Side-chain choices in an antibody against an excisionase

A surface of short helices and loops, rich in acidic and small polar residues, offers a binder little hydrophobic area to bury. Its polar groups give up water on binding and need new partners in return. This was the problem posed to an antibody Fv by a site on an excisionase from Pseudomonadota. All structures and binding outcomes here were predicted by computation, and none came from an assay.

Target sequence: MSTGTAPKTYRWVKLSKHCEETGDTPDAVHARRRKRVWTDGVQCRLGPDGNLYINPEEYNTWVESQPQQLHAHAA

Starting heavy and light chains: VH: QVQLVQSGAEVKKPGASVKVSCKASGYTSIRALVHWVRQAPGQGLEWMGRILFYSGNTKYAPRLQDRVTMTRDTSTSTVYMELSSLRSEDTAVYYCARRELGLPALYWGQGTTVTVSS VL: DVVMTQSPLSLPVTLGQPASISCKSSQSLLDDEGNSFLHWFQQRPGQSPRRLIYKASNRDSGVPDRFSGSGSGTDFTLKISRVEAEDVGVYYCMQSYNLNHTFGQGTRLEIK

Modelled complex:
Amino acid sequence: MSTGTAPKTYRWVKLSKHCEETGDTPDAVHARRRKRVWTDGVQCRLGPDGNLYINPEEYNTWVESQPQQLHAHAA
Amino acid sequence: QVQLVQSGAEVKKPGASVKVSCKASGYTSIRALVHWVRQAPGQGLEWMGRILFYSGNTKYAPRLQDRVTMTRDTSTSTVYMELSSLRSEDTAVYYCARRELGLPALYWGQGTTVTVSS
Amino acid sequence: DVVMTQSPLSLPVTLGQPASISCKSSQSLLDDEGNSFLHWFQQRPGQSPRRLIYKASNRDSGVPDRFSGSGSGTDFTLKISRVEAEDVGVYYCMQSYNLNHTFGQGTRLEIK
């Protein structure tokens, strides 16, 4: 029986494609992983080919959850 | 396909602020990345920072981060760069450069001359 | 900061002859896929900058095929196979491997 709700489908893109599509950079991604701001398996994943992959949906969720993206403008 | 038009030239005194606008027209989207780059007379290019048009998220060059603010207005497809506490070494032509995310093309504004003189 | 060093800073060239500009970065710009986050820009006299090459070797749309980029990691070269009068200007490399993007000092190309 098919429901109206499908399982979430994860799309993984290589680091350079992620950077092209979002304006992110390799150094920033590596820094987030090193500082454990991102969790492997969530925002990013090392693939079996040795390349780093990014989940665009989880990236967008992370960007939207950051307090700094709204910047207080009291000044 | 995309045109960027910047606001006109400005003359400022030291200690003042300047706000330069960069308006996009043509085939634009909210998914854009806009950089600001300046060039002092006779000098090379200096990257100042960038703004993600959709979210308003910014990154600034460390040398400028306490004096620069970038904002955008999605309804008018315009980004702004404001530089405060102006000094004579801030005299430069200020350029905006825009790329639609996921596409390679990079478009440039015509430049805005800001002169800081005592 | 990632320091970008260009050479030469001044490049007089005879029309129709090749030109070559070097750019070296203080750290590798190479990602895990072998892409180098190094870009080349041209600024003609009195004009806004224009990107010629992105990610070391990819020409932008509308850029003549006499321009080519090569190199990887820390050492990069922009070549013009046959210099034309319209090529006069200043050429800059720039890295986007780091969120704090940085330009080289520029190479002024002049016709002799």

Numbering runs sequentially along each chain rather than by an antibody scheme, and binder residues are marked heavy or light. At the start, the heavy chain met target E20, E21 and T22. Light CDR-L1 reached target K14, S16, C19, P26, N51 and L52, while CDR-L3 lay along target T25 to A28. Each trial made one substitution in the best design so far, called the working design, and was compared with it.

In trial 1, light F37L underperformed in silico. The phenylalanine, in CDR-L1, had rested against target S16, C19 and P26, whereas the leucine variant could not be placed reliably. A smaller, branched side chain may have covered this patch poorly.

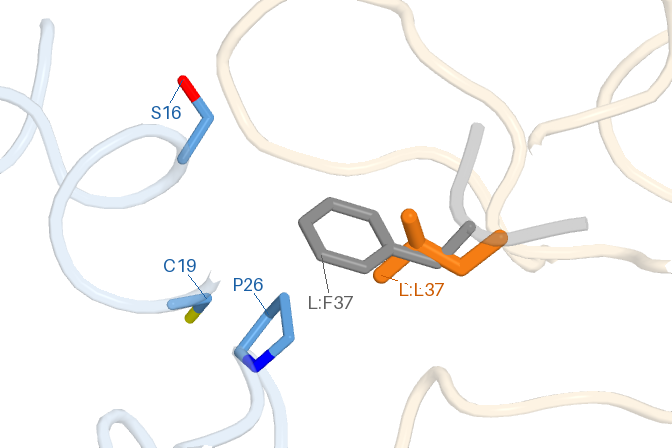
Light F37L is shown with the old side chain in gray, the new one in orange, and target S16, C19 and P26 in blue. These views use one predicted model apiece and draw its polar contacts as dashes; the text counts only contacts that most of the models share.

Trial 2, light F37W, had a large positive predicted effect and became the working design. Tryptophan touched the same target residues, and its broader ring probably covered them more fully. Nearby, light E33 gained packing against target S16 and N51, while light N35 lost its hydrogen bond to target S16.

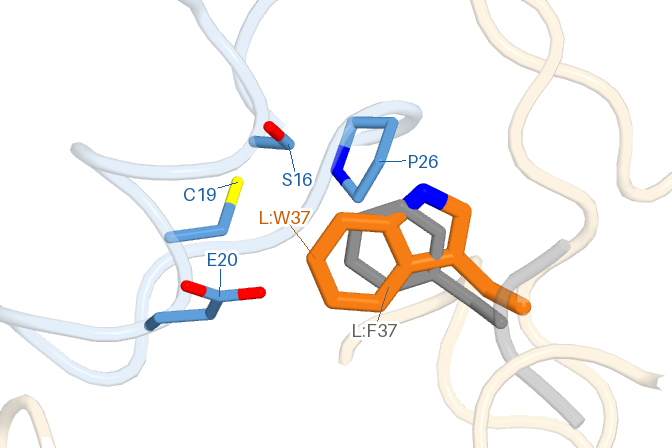
Light F37W is shown with target S16, C19, E20 and P26.

The predicted effect of light D32N, in trial 3, was negative. The CDR-L1 aspartate had packed against target N51 and L52 and hydrogen-bonded to the latter's backbone. Asparagine only grazed target G50 and N51, suggesting that a similarly shaped amide could not stand in for the carboxylate.

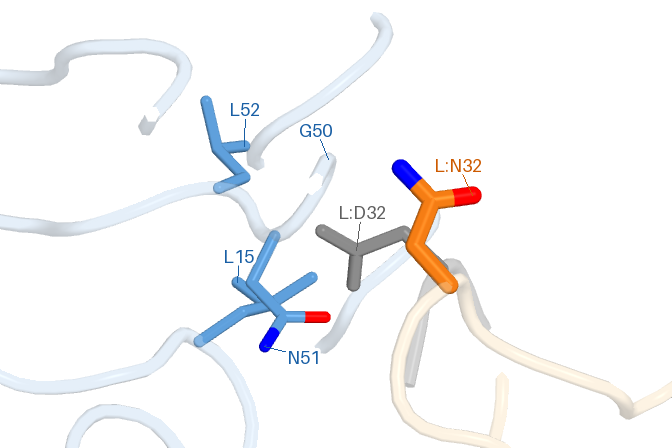
Light D32N appears beside target G50, N51 and L52.

In trial 4, light E33K underperformed by a wide margin in silico. This CDR-L1 glutamate had lain against target K14, S16 and N51, hydrogen-bonding to the backbone of target L15 and S16 and to the serine hydroxyl. The lysine variant yielded no dependable arrangement. Lysine cannot accept hydrogen bonds, and target K14 may have repelled it.

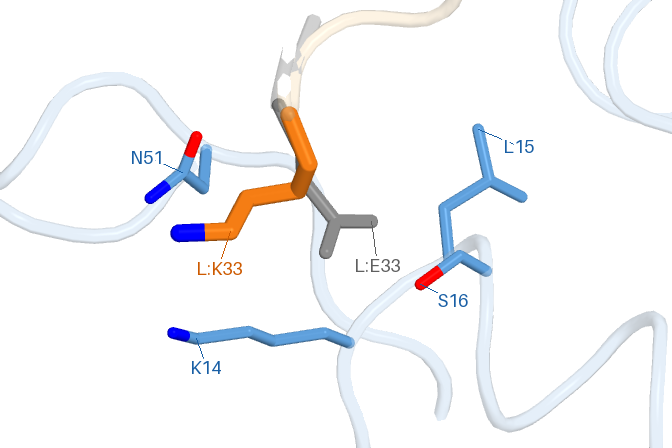
Light E33K is drawn with target K14, L15, S16 and N51.

Light N35D, in trial 5, had a strongly negative predicted effect. Both side chains merely brushed target S16, so direct contacts did not explain it. Light D32 lost its packing with target N51 and its bond to target L52, while light D31 gained contact with target P26. Another charge may have disturbed the already acidic CDR-L1.

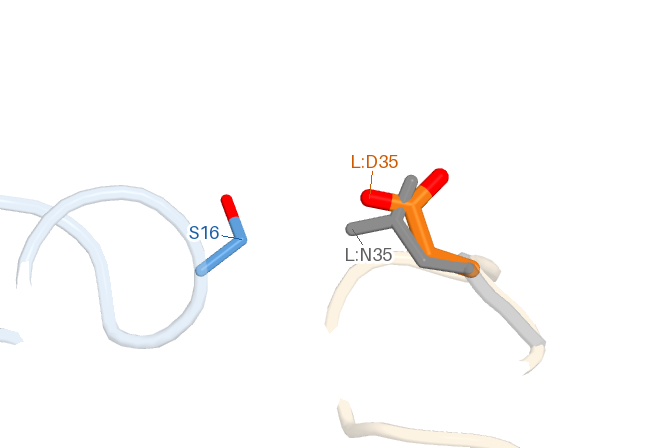
Light N35D is shown next to target S16.

Trial 6 introduced light N98T, which outperformed the working design in silico and was kept. In CDR-L3, a hydrogen bond to target D27 gave way to packing against that residue. The branched threonine may have fitted or steadied the loop better, though the contacts alone left the reason unclear.

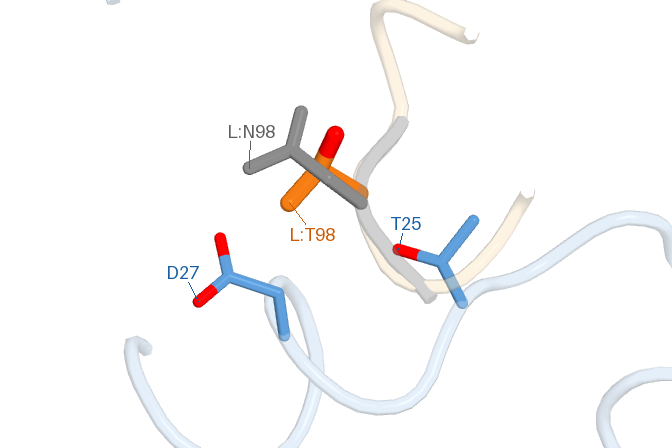
Light N98T appears with target T25 and D27.

For light L99D, in trial 7, the predicted effect was positive, and it too was carried forward. The CDR-L3 leucine had leaned on target T25 and A28. Aspartate instead hydrogen-bonded to target T25, which apparently outweighed both the nearby like charge of target D24 and the loss of contact between light E33 and target N51.

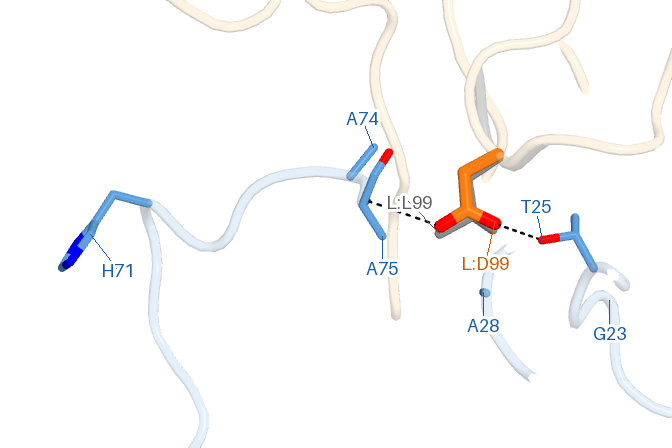
Light L99D is drawn near target G23, T25 and A28.

In trial 8, light E33D left the prediction about the same and was not adopted. The shorter acid kept its packing against target K14 and S16 and its bonds to the serine, but lost the target L15 backbone. Light D31 gained a hydrogen bond to target S16, perhaps offsetting losses that included the bond from light D32 to target L52.

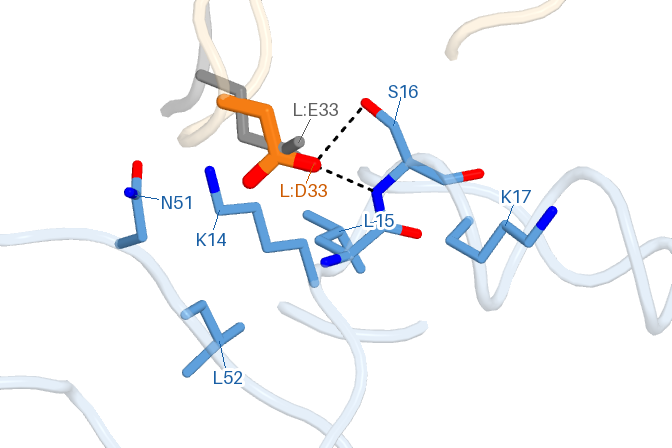
Light E33D is shown with target K14, L15, S16 and N51.

Light T98H, in trial 9, was roughly neutral in silico, so threonine stayed. Histidine preserved the packing against target D27 and added a hydrogen bond to it. Elsewhere, heavy L101 gained contact with target T22 and heavy R50 lost its bond to target G23. The added hydrogen bond brought no net advantage.

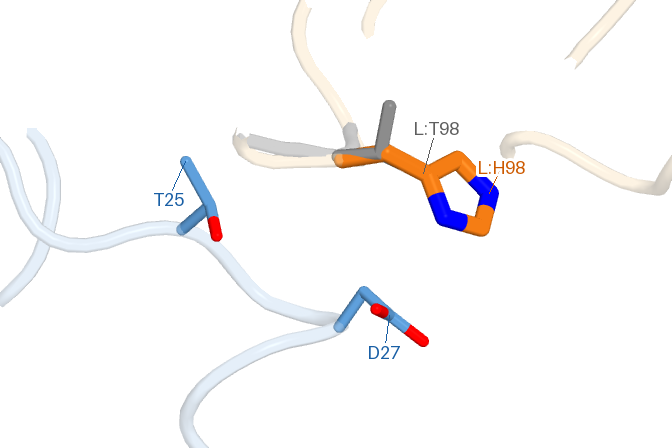
Light T98H appears beside target T25 and D27.

Trial 10, heavy R31K, had no appreciable predicted effect and was set aside. In the working design this CDR-H1 arginine only skimmed target E21, and lysine made no lasting contact. There was probably little to lose.

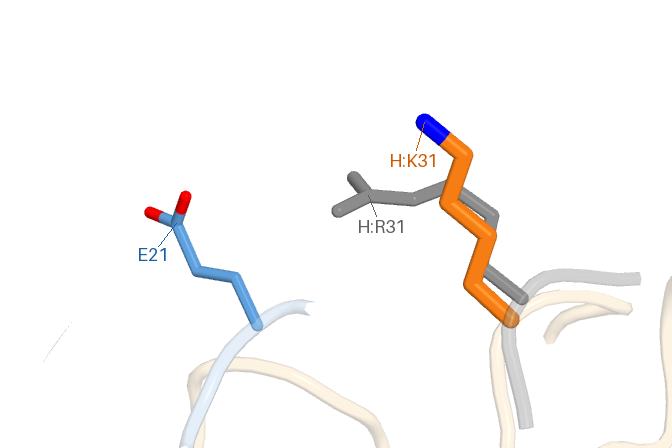
Heavy R31K is drawn with target E21.

In trial 11, heavy R50F performed on a par with the working design in silico and was not retained. The CDR-H2 arginine's hydrogen bond to the target G23 backbone became ring packing against that glycine. New packing elsewhere, including heavy L52 against target T22, may have balanced a lost backbone bond between heavy G102 and target E20.

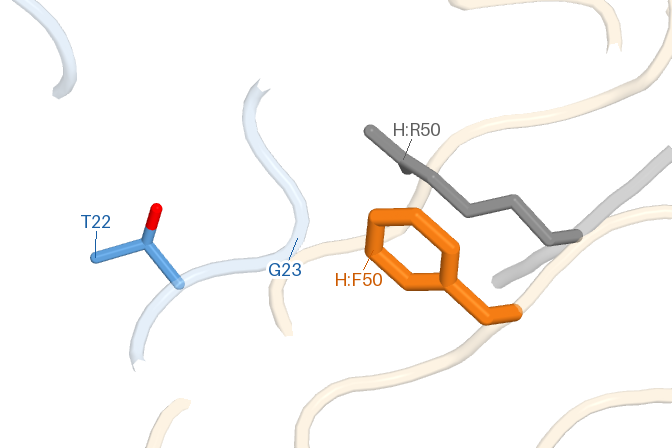
Heavy R50F is shown beside target T22 and G23.

The predicted effect of light Y97D, in trial 12, was strongly negative. The CDR-L3 tyrosine had covered target P26 and D27, with a hydrogen bond joining its backbone to that of target D27. No trustworthy pose emerged for the variant, plausibly because it removed the ring and brought an acid toward an acid.

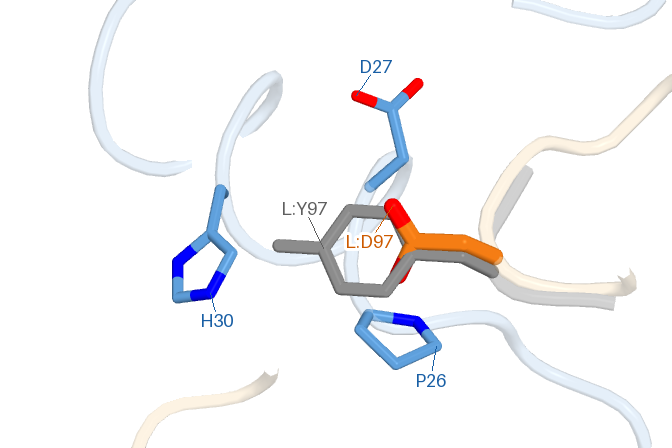
Light Y97D is laid onto the earlier design's pose, with target P26, D27 and H30.

Light Y97R, in trial 13, greatly underperformed in silico. Arginine kept the backbone bond and the contact with target P26, and traded packing against target D27 for a salt bridge. Meanwhile, light D32 left target N51 and L52 and bonded to target H30. Since either charge fared poorly, the tyrosine's ring probably mattered more than charge pairing.

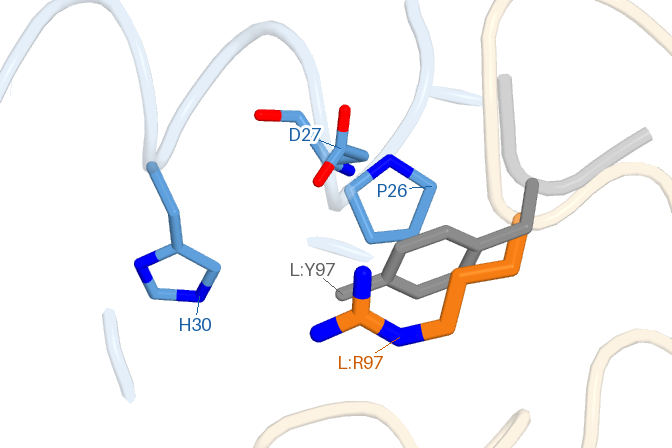
Light Y97R appears with target P26, D27 and H30.

Trial 14 brought light E33M, with a large negative predicted effect. Methionine lay against target K14, S16 and N51 but made none of the glutamate's hydrogen bonds. Similar bulk seemed insufficient, even though light N35 regained its bond to target S16.

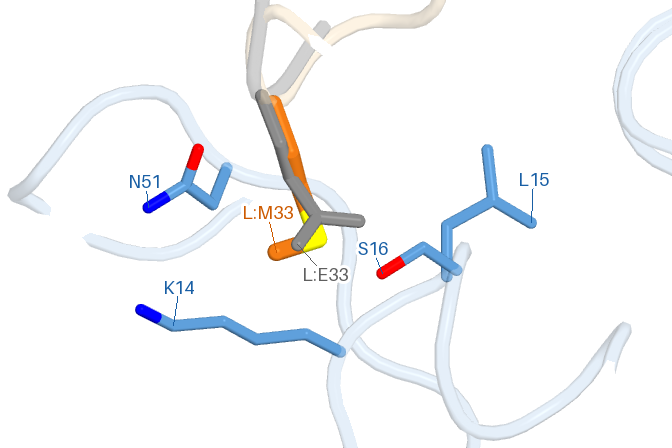
Light E33M is drawn with target K14, L15, S16 and N51.

In trial 15, light E33T underperformed in silico. Threonine touched target K14, L15 and N51 and kept a hydrogen bond to the target S16 side chain, but the backbone bonds vanished, as did that from light D32 to target L52. Only glutamate and aspartate had bonded to the target backbone from light position 33, which may explain why they fared best.

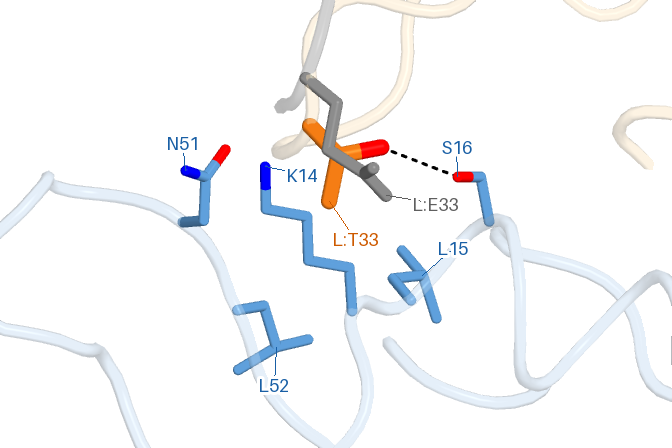
Light E33T is shown with target K14, L15, S16, N51 and L52.

Light D99I had a negative predicted effect in trial 16. Isoleucine rested against target A28 and removed the like charge near target D24, but gave up the hydrogen bond to target T25. As with leucine, hydrophobic contact appeared to be worth less than that bond.

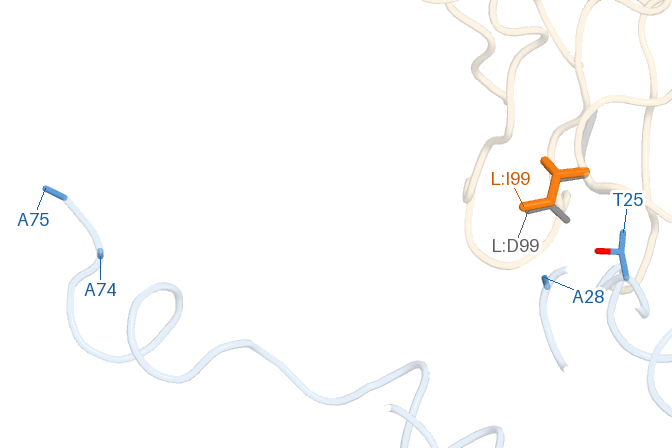
Light D99I appears near target T25 and A28.

In trial 17, light D99Q underperformed the working design in silico. Although polar, glutamine also settled against target A28 without bonding to target T25. The position seemed to need the aspartate's shorter reach, its charge, or both.

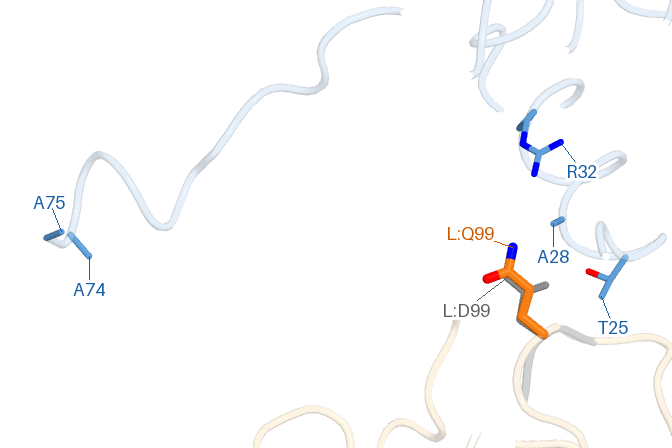
Light D99Q is drawn near target T25, A28 and R32.

The best design overall was the one from trial 7, carrying light F37W/N98T/L99D and an unchanged heavy chain. It far outperformed the start in silico, and its interface was predicted with confidence.

Final sequences: VH: QVQLVQSGAEVKKPGASVKVSCKASGYTSIRALVHWVRQAPGQGLEWMGRILFYSGNTKYAPRLQDRVTMTRDTSTSTVYMELSSLRSEDTAVYYCARRELGLPALYWGQGTTVTVSS VL: DVVMTQSPLSLPVTLGQPASISCKSSQSLLDDEGNSWLHWFQQRPGQSPRRLIYKASNRDSGVPDRFSGSGSGTDFTLKISRVEAEDVGVYYCMQSYTDNHTFGQGTRLEIK

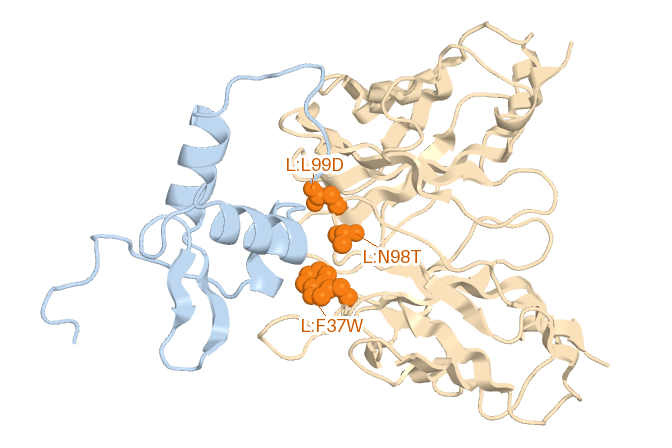
The whole final complex is shown with the target in pale blue, the binder in pale orange, and side chains that differ from the start as orange spheres.

Against this target, the predictions favored aromatic cover around target P26, from tryptophan at light 37 and tyrosine at light 97, flanked by well-placed acids. These were aspartate at light 32 for the target L52 backbone, glutamate or aspartate at light 33 for target S16 and its backbone, and aspartate at light 99 for target T25. Threonine or histidine suited light 98. Heavy R99, heavy G102 and light K55 engaged target E20, and heavy L101 met target E21, but these were never varied, while heavy 31 and 50 each tolerated the substitution tried. The predictions disfavored shrinking the side chain at light 37, exchanging the ring at light 97 for a charge, removing the carboxylates at light 32, 33 or 99, and adding one at light 35.